The chemical problem at this site on Immunity protein 35, from unclassified Microbacterium, was to cover a strand edge bearing a tryptophan while also satisfying the acidic side chains and backbone groups around it.

Target sequence: MVLDSTEWGELVSECVSASMPDQPLTVDEDSALVVRRTVTPEWFVYVPAETEDGYLCTLSGETDAPVVQSWGTSLRPTGDELQRWLTTNDNEGL

Starting 90-residue minibinder: QLKIKAGKPFIRDRKADESSWERIRNRIRNFFKRYLFKASEKFIDELTDEVLKAVEESKEDVITVEFDPKLLLDKNGKPREGKKGFIRIN

Structure prediction before any mutation:
């Protein structure tokens, strides 16, 4: 199943909104990674920023009304770290 | 109010040299500077050093630092959205 551009954009926008500090960083929303997880919360979003840490969120709910469940900063996850984000809740520290 | 948890192991090369630890410290410090409302430089340095000590003492390659939502107020003193705030040091 492929997200349409509106659904994709809503997930990214919610993550950025929840994660944006008072002194905002430039983010590259077009390079965001949006993936459906195999566990709840159902959505994973990573948004690169101008620094090496980007914004990382998990979201639940429908793509037209997503709810941020966790937000934070991290280096871009790849490999086994990314797989843990997509398949387990171990990376959230719960 | 500040909880520091070691994360699960990942496949990652990690060097414990001076430039690498300075880079990690700067990431932690910059996070606190961006997100803590009206925090003094002294308070930011104290939190940064506490987290850095936990990272240095960890046997894991990944440390997740979770925050009481009340510590992550915006510039208007309002809580941020979401149920959990974190920085992940990987």
């Amino acid at each position: 199943m492929v997200l349409d551009s509106t659904e994709w954009g809503e997930l990214v926008s919610e993550c950025v909104s929840a994660s944006m500090p008072d002194q905002p960083l430039t983010v590259d929303e077009d390079s965001a990674l949006v993936v459906r997880r195999t566990v709840t919360p159902e959505w994973f979003v990573y948004v690169p920023a101008e620094t090496e840490d980007g914004y990382l969120c998990t979201l639940s709910g429908e793509t037209d009304a997503p709810v941020v469940q966790s937000w934070g900063t991290s280096l871009r996850p790849t490999g086994d770290e990314l797989q843990r984000w997509l398949t387990t809740n171990d990376n959230e520290g719960l | 109010q500040l909880k520091i948890k070691a994360g699960k192991p990942f496949i990652r090369d990690r060097k414990a040299d001076e430039s690498s630890w300075e880079r990690i410290r700067n990431r932690i410090r910059n996070f606190f500077k961006r997100y803590l409302f009206k925090a003094s430089e002294k308070f930011i340095d104290e939190l940064t050093d506490e987290v850095l000590k936990a990272v240095e003492e960890s046997k894991e390659d990944v440390i997740t630092v979770e925050f009481d939502p009340k510590l992550l107020l915006d510039k208007n003193g309002k809580p941020r959205e979401g149920k959990k705030g974190f920085i992940r040091i990987n």

Nothing was measured in a laboratory: all structures were computed, and each effect was judged from the predicted interface. Each mutant was made from, and compared with, the best design so far, termed the parent.

The substitution R27Y replaced an arginine in the binder's first helix that formed a salt bridge with target D53 and lay against E52 and L75. It was predicted to be damaging. No reliable binding geometry emerged, plausibly because tyrosine could not supply a positive charge to this acidic patch.

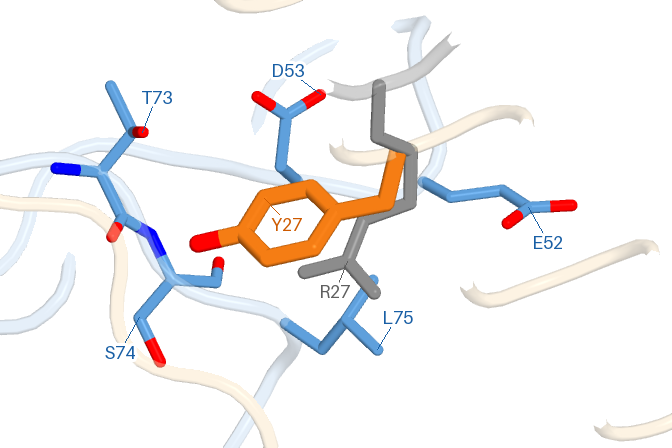
R27Y near target E52, D53 and L75, with the old side chain gray, the new one orange and target residues blue. Throughout, dashed lines are the polar contacts of just the one model drawn; the description keeps to bonds found in a majority of the models.

E66V and R88L were combined. In the binder's first strand, E66 grazed target E92 and G93; in its second, R88 paired with the target T73 backbone, formed a salt bridge with target E81 and hydrogen-bonded to N91. The calculation disfavored the pair and left its placement uncertain. Loss of the arginine's polar contacts was a likely cause, although neither change was isolated.

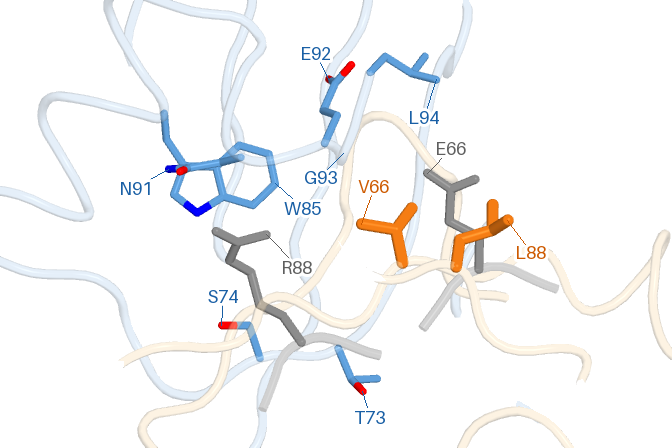
R88L and E66V, overlaid on the parent's pose, near target W85, N91, E92 and G93.

Another mutant carried Y35S, L72V, R80K and R88E. Binder Y35 (first helix), L72 and R80 (both loop) surrounded target W71, while R88 engaged target E81. The set was predicted to be damaging, with no dependable complex. Uncovering the tryptophan or bringing two glutamates together could each have contributed.

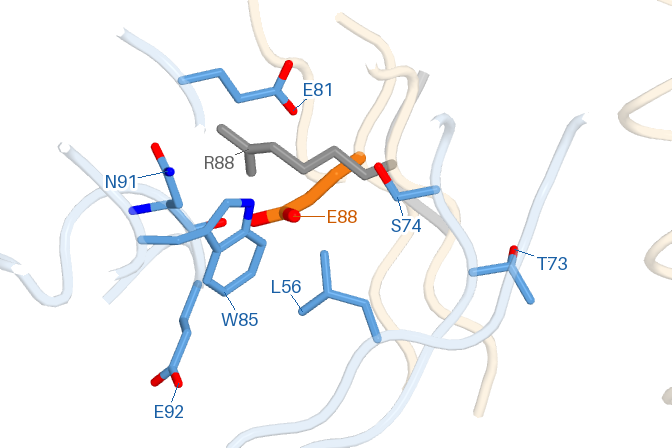
R88E, overlaid on the parent's pose, near target E81, W85 and N91.

G85L added a side chain where the binder's second strand only brushed target W71. It was disfavored, and the binder could not be placed with confidence. Leucine may have crowded the paired strands.

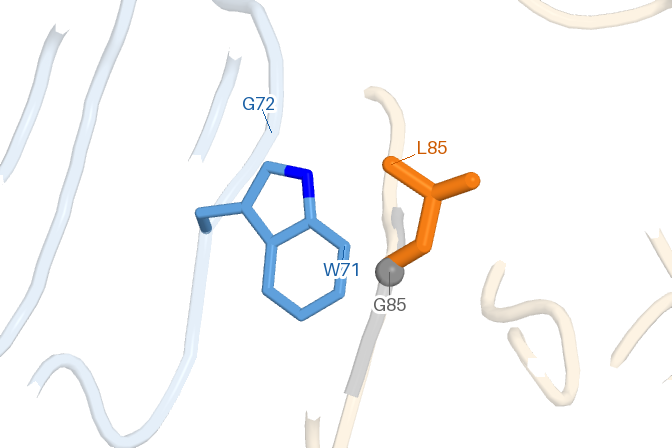
G85L beside target W71 and G72.

R23D, K75H, F86Y and N90W were introduced together. Binder R23 formed a salt bridge with target E52, K75 touched target D22, F86 nestled among target L56, W71 and W85, and N90 hydrogen-bonded to target S74, L75 and E81. The calculation disfavored this mutant and found no convincing arrangement. Charge repulsion and added bulk were both possible explanations.

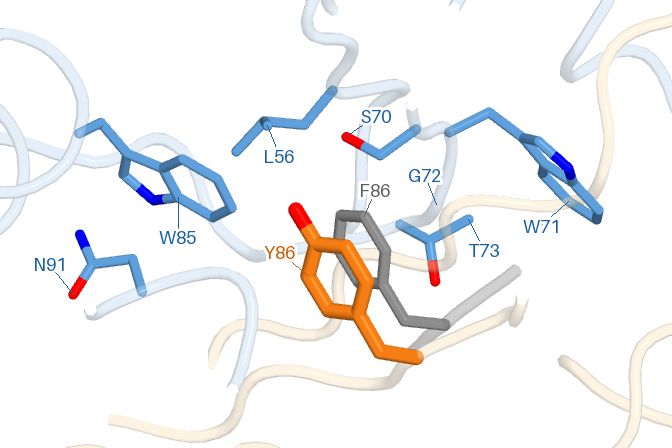
F86Y, overlaid on the parent's pose, among target L56, W71 and W85.

K83A shortened a binder loop lysine that rested on target Q69 and shared a backbone hydrogen bond with it. The predicted effect was damaging, and the complex was poorly defined. Since alanine retained the backbone groups, the lysine's packing or charge probably mattered.

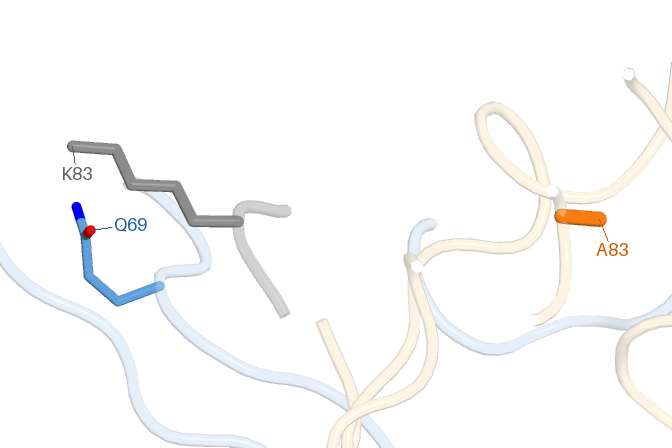
K83A, overlaid on the parent's pose, beside target Q69.

R80Y altered the binder loop arginine that lay on target W71 and hydrogen-bonded to the M20 backbone. This mutant was disfavored and gave no trustworthy placement. An aromatic ring apparently could not replace a guanidinium group, which offers both a flat face and several hydrogen-bond donors.

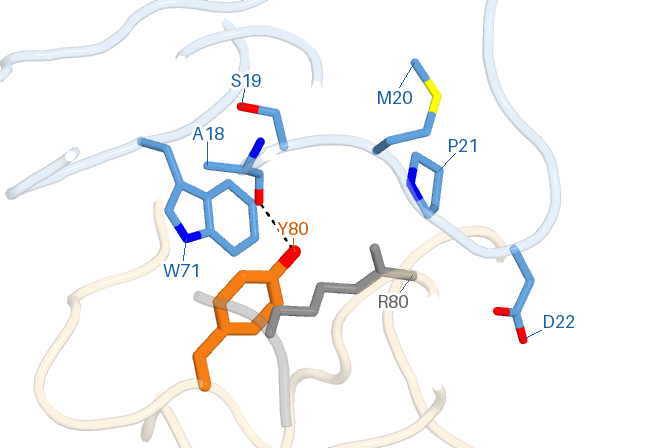
R80Y near target S19, M20 and W71.

F10W and F31L changed two binder phenylalanines: loop residue F10 contacted target E81, R84 and N91, and helical F31 covered target T73. Together they were predicted to be damaging. Without a credible modelled complex, the larger ring and the smaller leucine remained equally suspect.

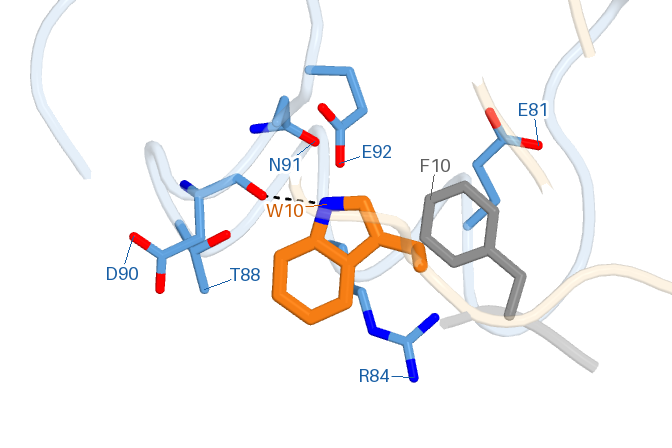
F10W near target E81, R84 and N91.

D74N, R80F, G85I and R88L spanned the binder's long loop and second strand, where the original residues met target D22 (lightly), M20, W71 (lightly) and E81, respectively. The calculation disfavored the combination, leaving the binding mode unresolved. Removing two arginines and enlarging the glycine echoed earlier losses, but no single cause could be assigned.

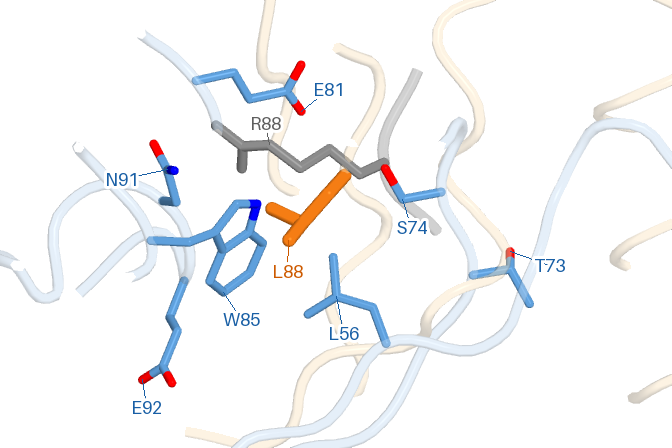
R88L, overlaid on the parent's pose, near target T73, E81 and N91.

R27H revisited the binder arginine paired with target D53. It was predicted to be damaging, and no firm geometry resulted. Histidine, being shorter and mostly neutral, presumably failed like tyrosine to preserve the salt bridge.

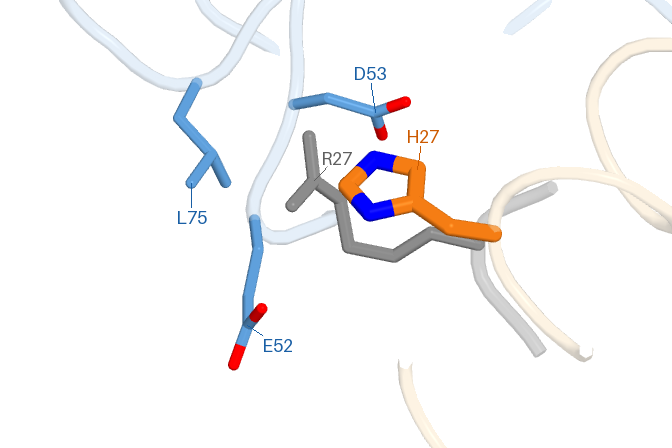
R27H near target E52, D53 and L75.

F37Y added a hydroxyl to a binder loop residue in marginal contact with target D22. The calculation favored it, and this mutant replaced the starting design as the parent. Y37 settled against target D22 and Q23, while binder D74 and R80 gained hydrogen bonds to the backbones of target D22 and S19, respectively. A more polar ring may have better suited this polar target loop.

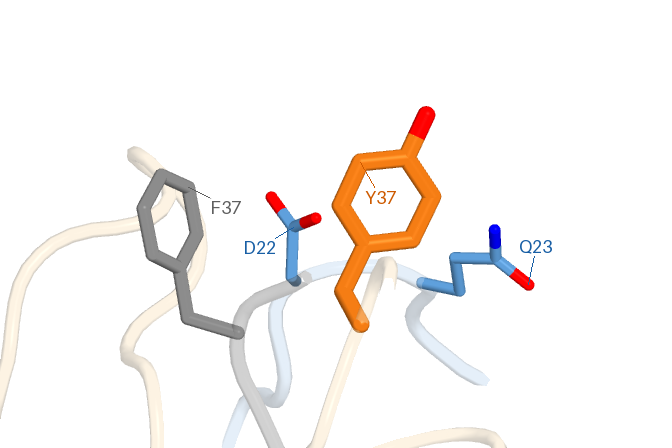
F37Y beside target D22 and Q23.

E81K reversed the charge of the binder's own E81, a loop residue with no persistent target contact. It was predicted to be advantageous and was carried forward. K81 formed a salt bridge with target E14 and hydrogen-bonded through its backbone to W71, suggesting improved charge complementarity. Nearby contacts rearranged: binder F67 replaced L72 against target W71, and binder D74 lost its bond to target D22.

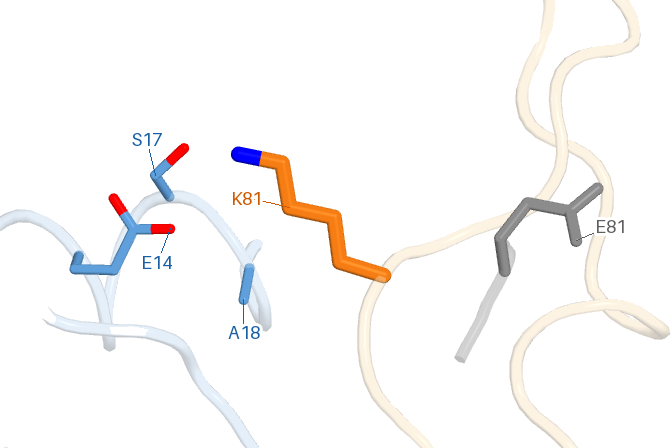
E81K near target E14, S17 and A18, with the previous binder overlaid on the new pose.

F31D, K75Y, K81D and F86Y changed binder residues that contacted target T73, D22, E14 and the L56/W71/W85 cluster, respectively. The mutant was strongly disfavored and lacked a reliable placement. Aspartate at binder position 81 would be expected to repel target E14, although disturbed packing at the other positions could also have been responsible.

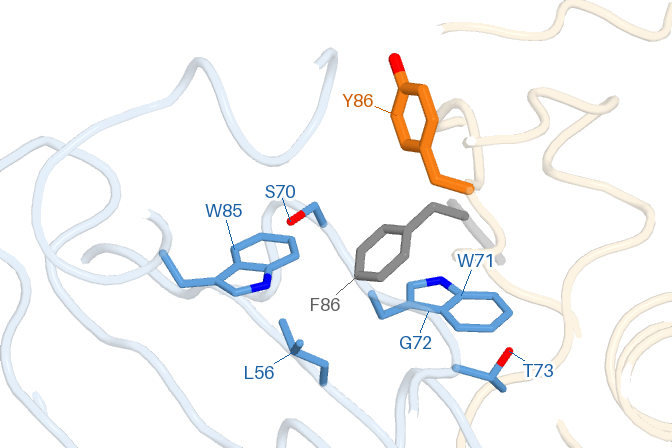
F86Y, overlaid on the parent's pose, near target L56, S70, W71 and W85.

W21E, A54L, E66N and L73K involved two helical positions, a strand position and a loop position of the binder; only E66 reached the target, skimming G93. This combination was predicted to be highly advantageous and became the parent. The binder shifted, K73 formed a salt bridge with target D22, and N66 lightly touched target G93 and L94. Binder L72 returned to target W71 and binder R34 bonded to the target Q23 backbone, while binder F10 left target E81 and R84. The new salt bridge was an attractive explanation, but its contribution was not isolated.

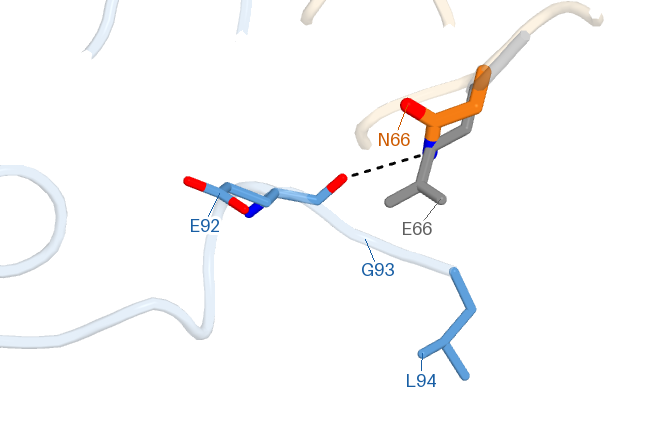
E66N near target E92, G93 and L94.

R80K was paired with I87H. Binder R80 now hydrogen-bonded to the backbones of target A18, S19 and M20, whereas binder strand residue I87 scarcely reached target D53 and T73. The pair was predicted to be severely damaging, with no well-defined complex. Lysine probably could not reproduce arginine's spread of hydrogen bonds, though the histidine may have contributed.

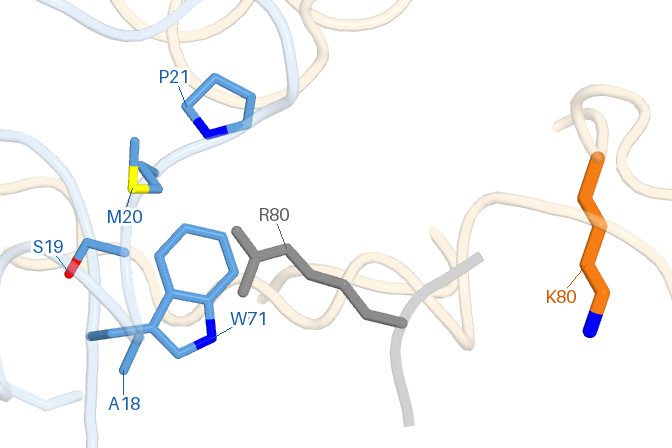
R80K, overlaid on the parent's pose, near target A18, S19, M20 and W71.

K75V replaced a binder loop lysine that lay against target M20 and paired with its backbone. The calculation strongly disfavored it. The binder moved, V75 contacted target D22 instead, and binder K73 lost its salt bridge to that aspartate while binder R80 acquired one. A β-branched side chain may have forced the loop into a less suitable shape.

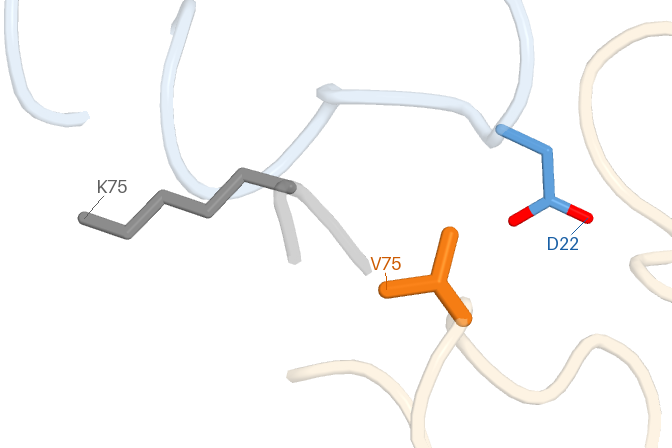
K75V beside target D22, with the previous binder overlaid on the new pose.

G85N placed a polar side chain at the binder glycine bordering target W71. Its predicted effect was severely damaging. N85 rested on the tryptophan and binder K84 gained a backbone bond to it, but binder K83 lost its own bond to W71 and its packing against target Q69. As with leucine, added bulk seemed to disturb the neighboring fit.

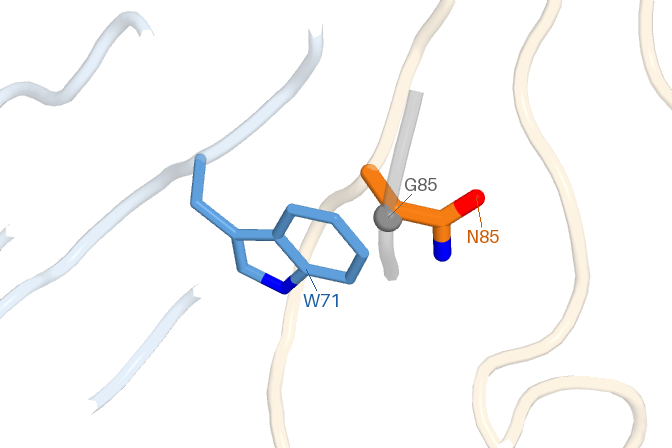
G85N beside target W71.

D74P altered a binder loop residue that shared a backbone hydrogen bond with target D22. It was heavily disfavored, and no secure binding mode was found. Proline lacks an amide hydrogen and restricts the backbone, either of which could have disrupted the pairing of the loops.

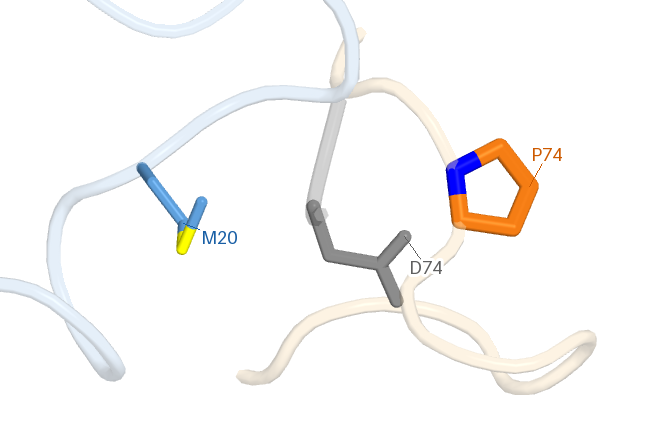
D74P, overlaid on the parent's pose, near target M20.

A6K and K33N changed a binder loop alanine that grazed target A32 and L33 and a helical binder lysine with no lasting contact. The calculation favored the pair, and both were kept. K6 had no stable partner, and N33 only brushed target Q23. Elsewhere, binder N66 gained a hydrogen bond to target G93, as did binder N90 to target S74 and L75. The substituted residues' own contacts did not explain the gain.

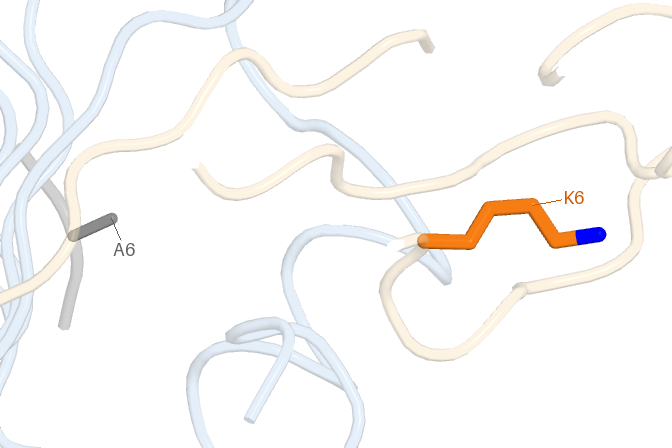
A6K, with the previous binder overlaid on the new pose and no target residue close enough to be drawn.

This mutant was the best design overall and was strongly favored over the start, with a confidently predicted interface. It carried A6K, W21E, K33N, F37Y, A54L, E66N, L73K and E81K.

Final sequence: QLKIKKGKPFIRDRKADESSEERIRNRIRNFFNRYLYKASEKFIDELTDEVLKLVEESKEDVITVNFDPKLLKDKNGKPRKGKKGFIRIN

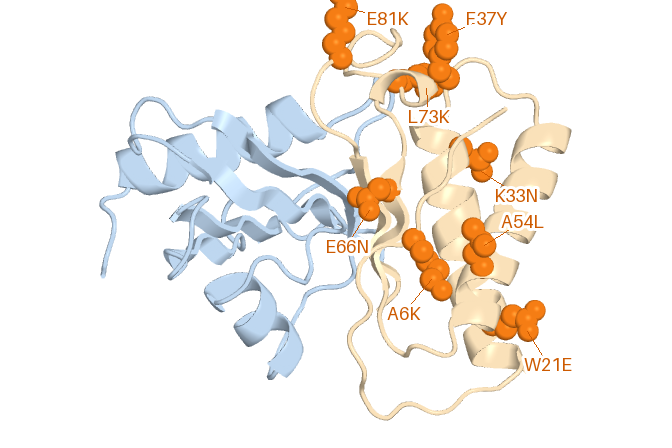
The final complex, with the target pale blue, the binder pale orange and side chains that differ from the start as orange spheres.

Overall, the predictions favored a binder strand paired with target W71 and T73, carrying glycine at 85, phenylalanine at 86 against target L56 and W85, and arginine at 88, which joined binder N90 in engaging target E81. Binder Y35, L72 and R80 covered target W71, with R80 also bonding to the target backbone from A18 to M20. Positive side chains at binder positions 23, 27 and 73 met target E52, D53 and D22, and lysine at 83 lay along target Q69. Tyrosine at binder position 37 and lysine at 81 were each favored when introduced, although neither was among the final design's main contacts.

The gains came from positions that had made little or no contact. The predictions argued against replacing the arginines at binder positions 27 and 80, enlarging G85, trimming K83, or placing proline at 74 or valine at 75, where the binder's backbone paired with the target loop. Changes to binder F86 and R88 also appeared only in disfavored mutants, though always alongside other substitutions.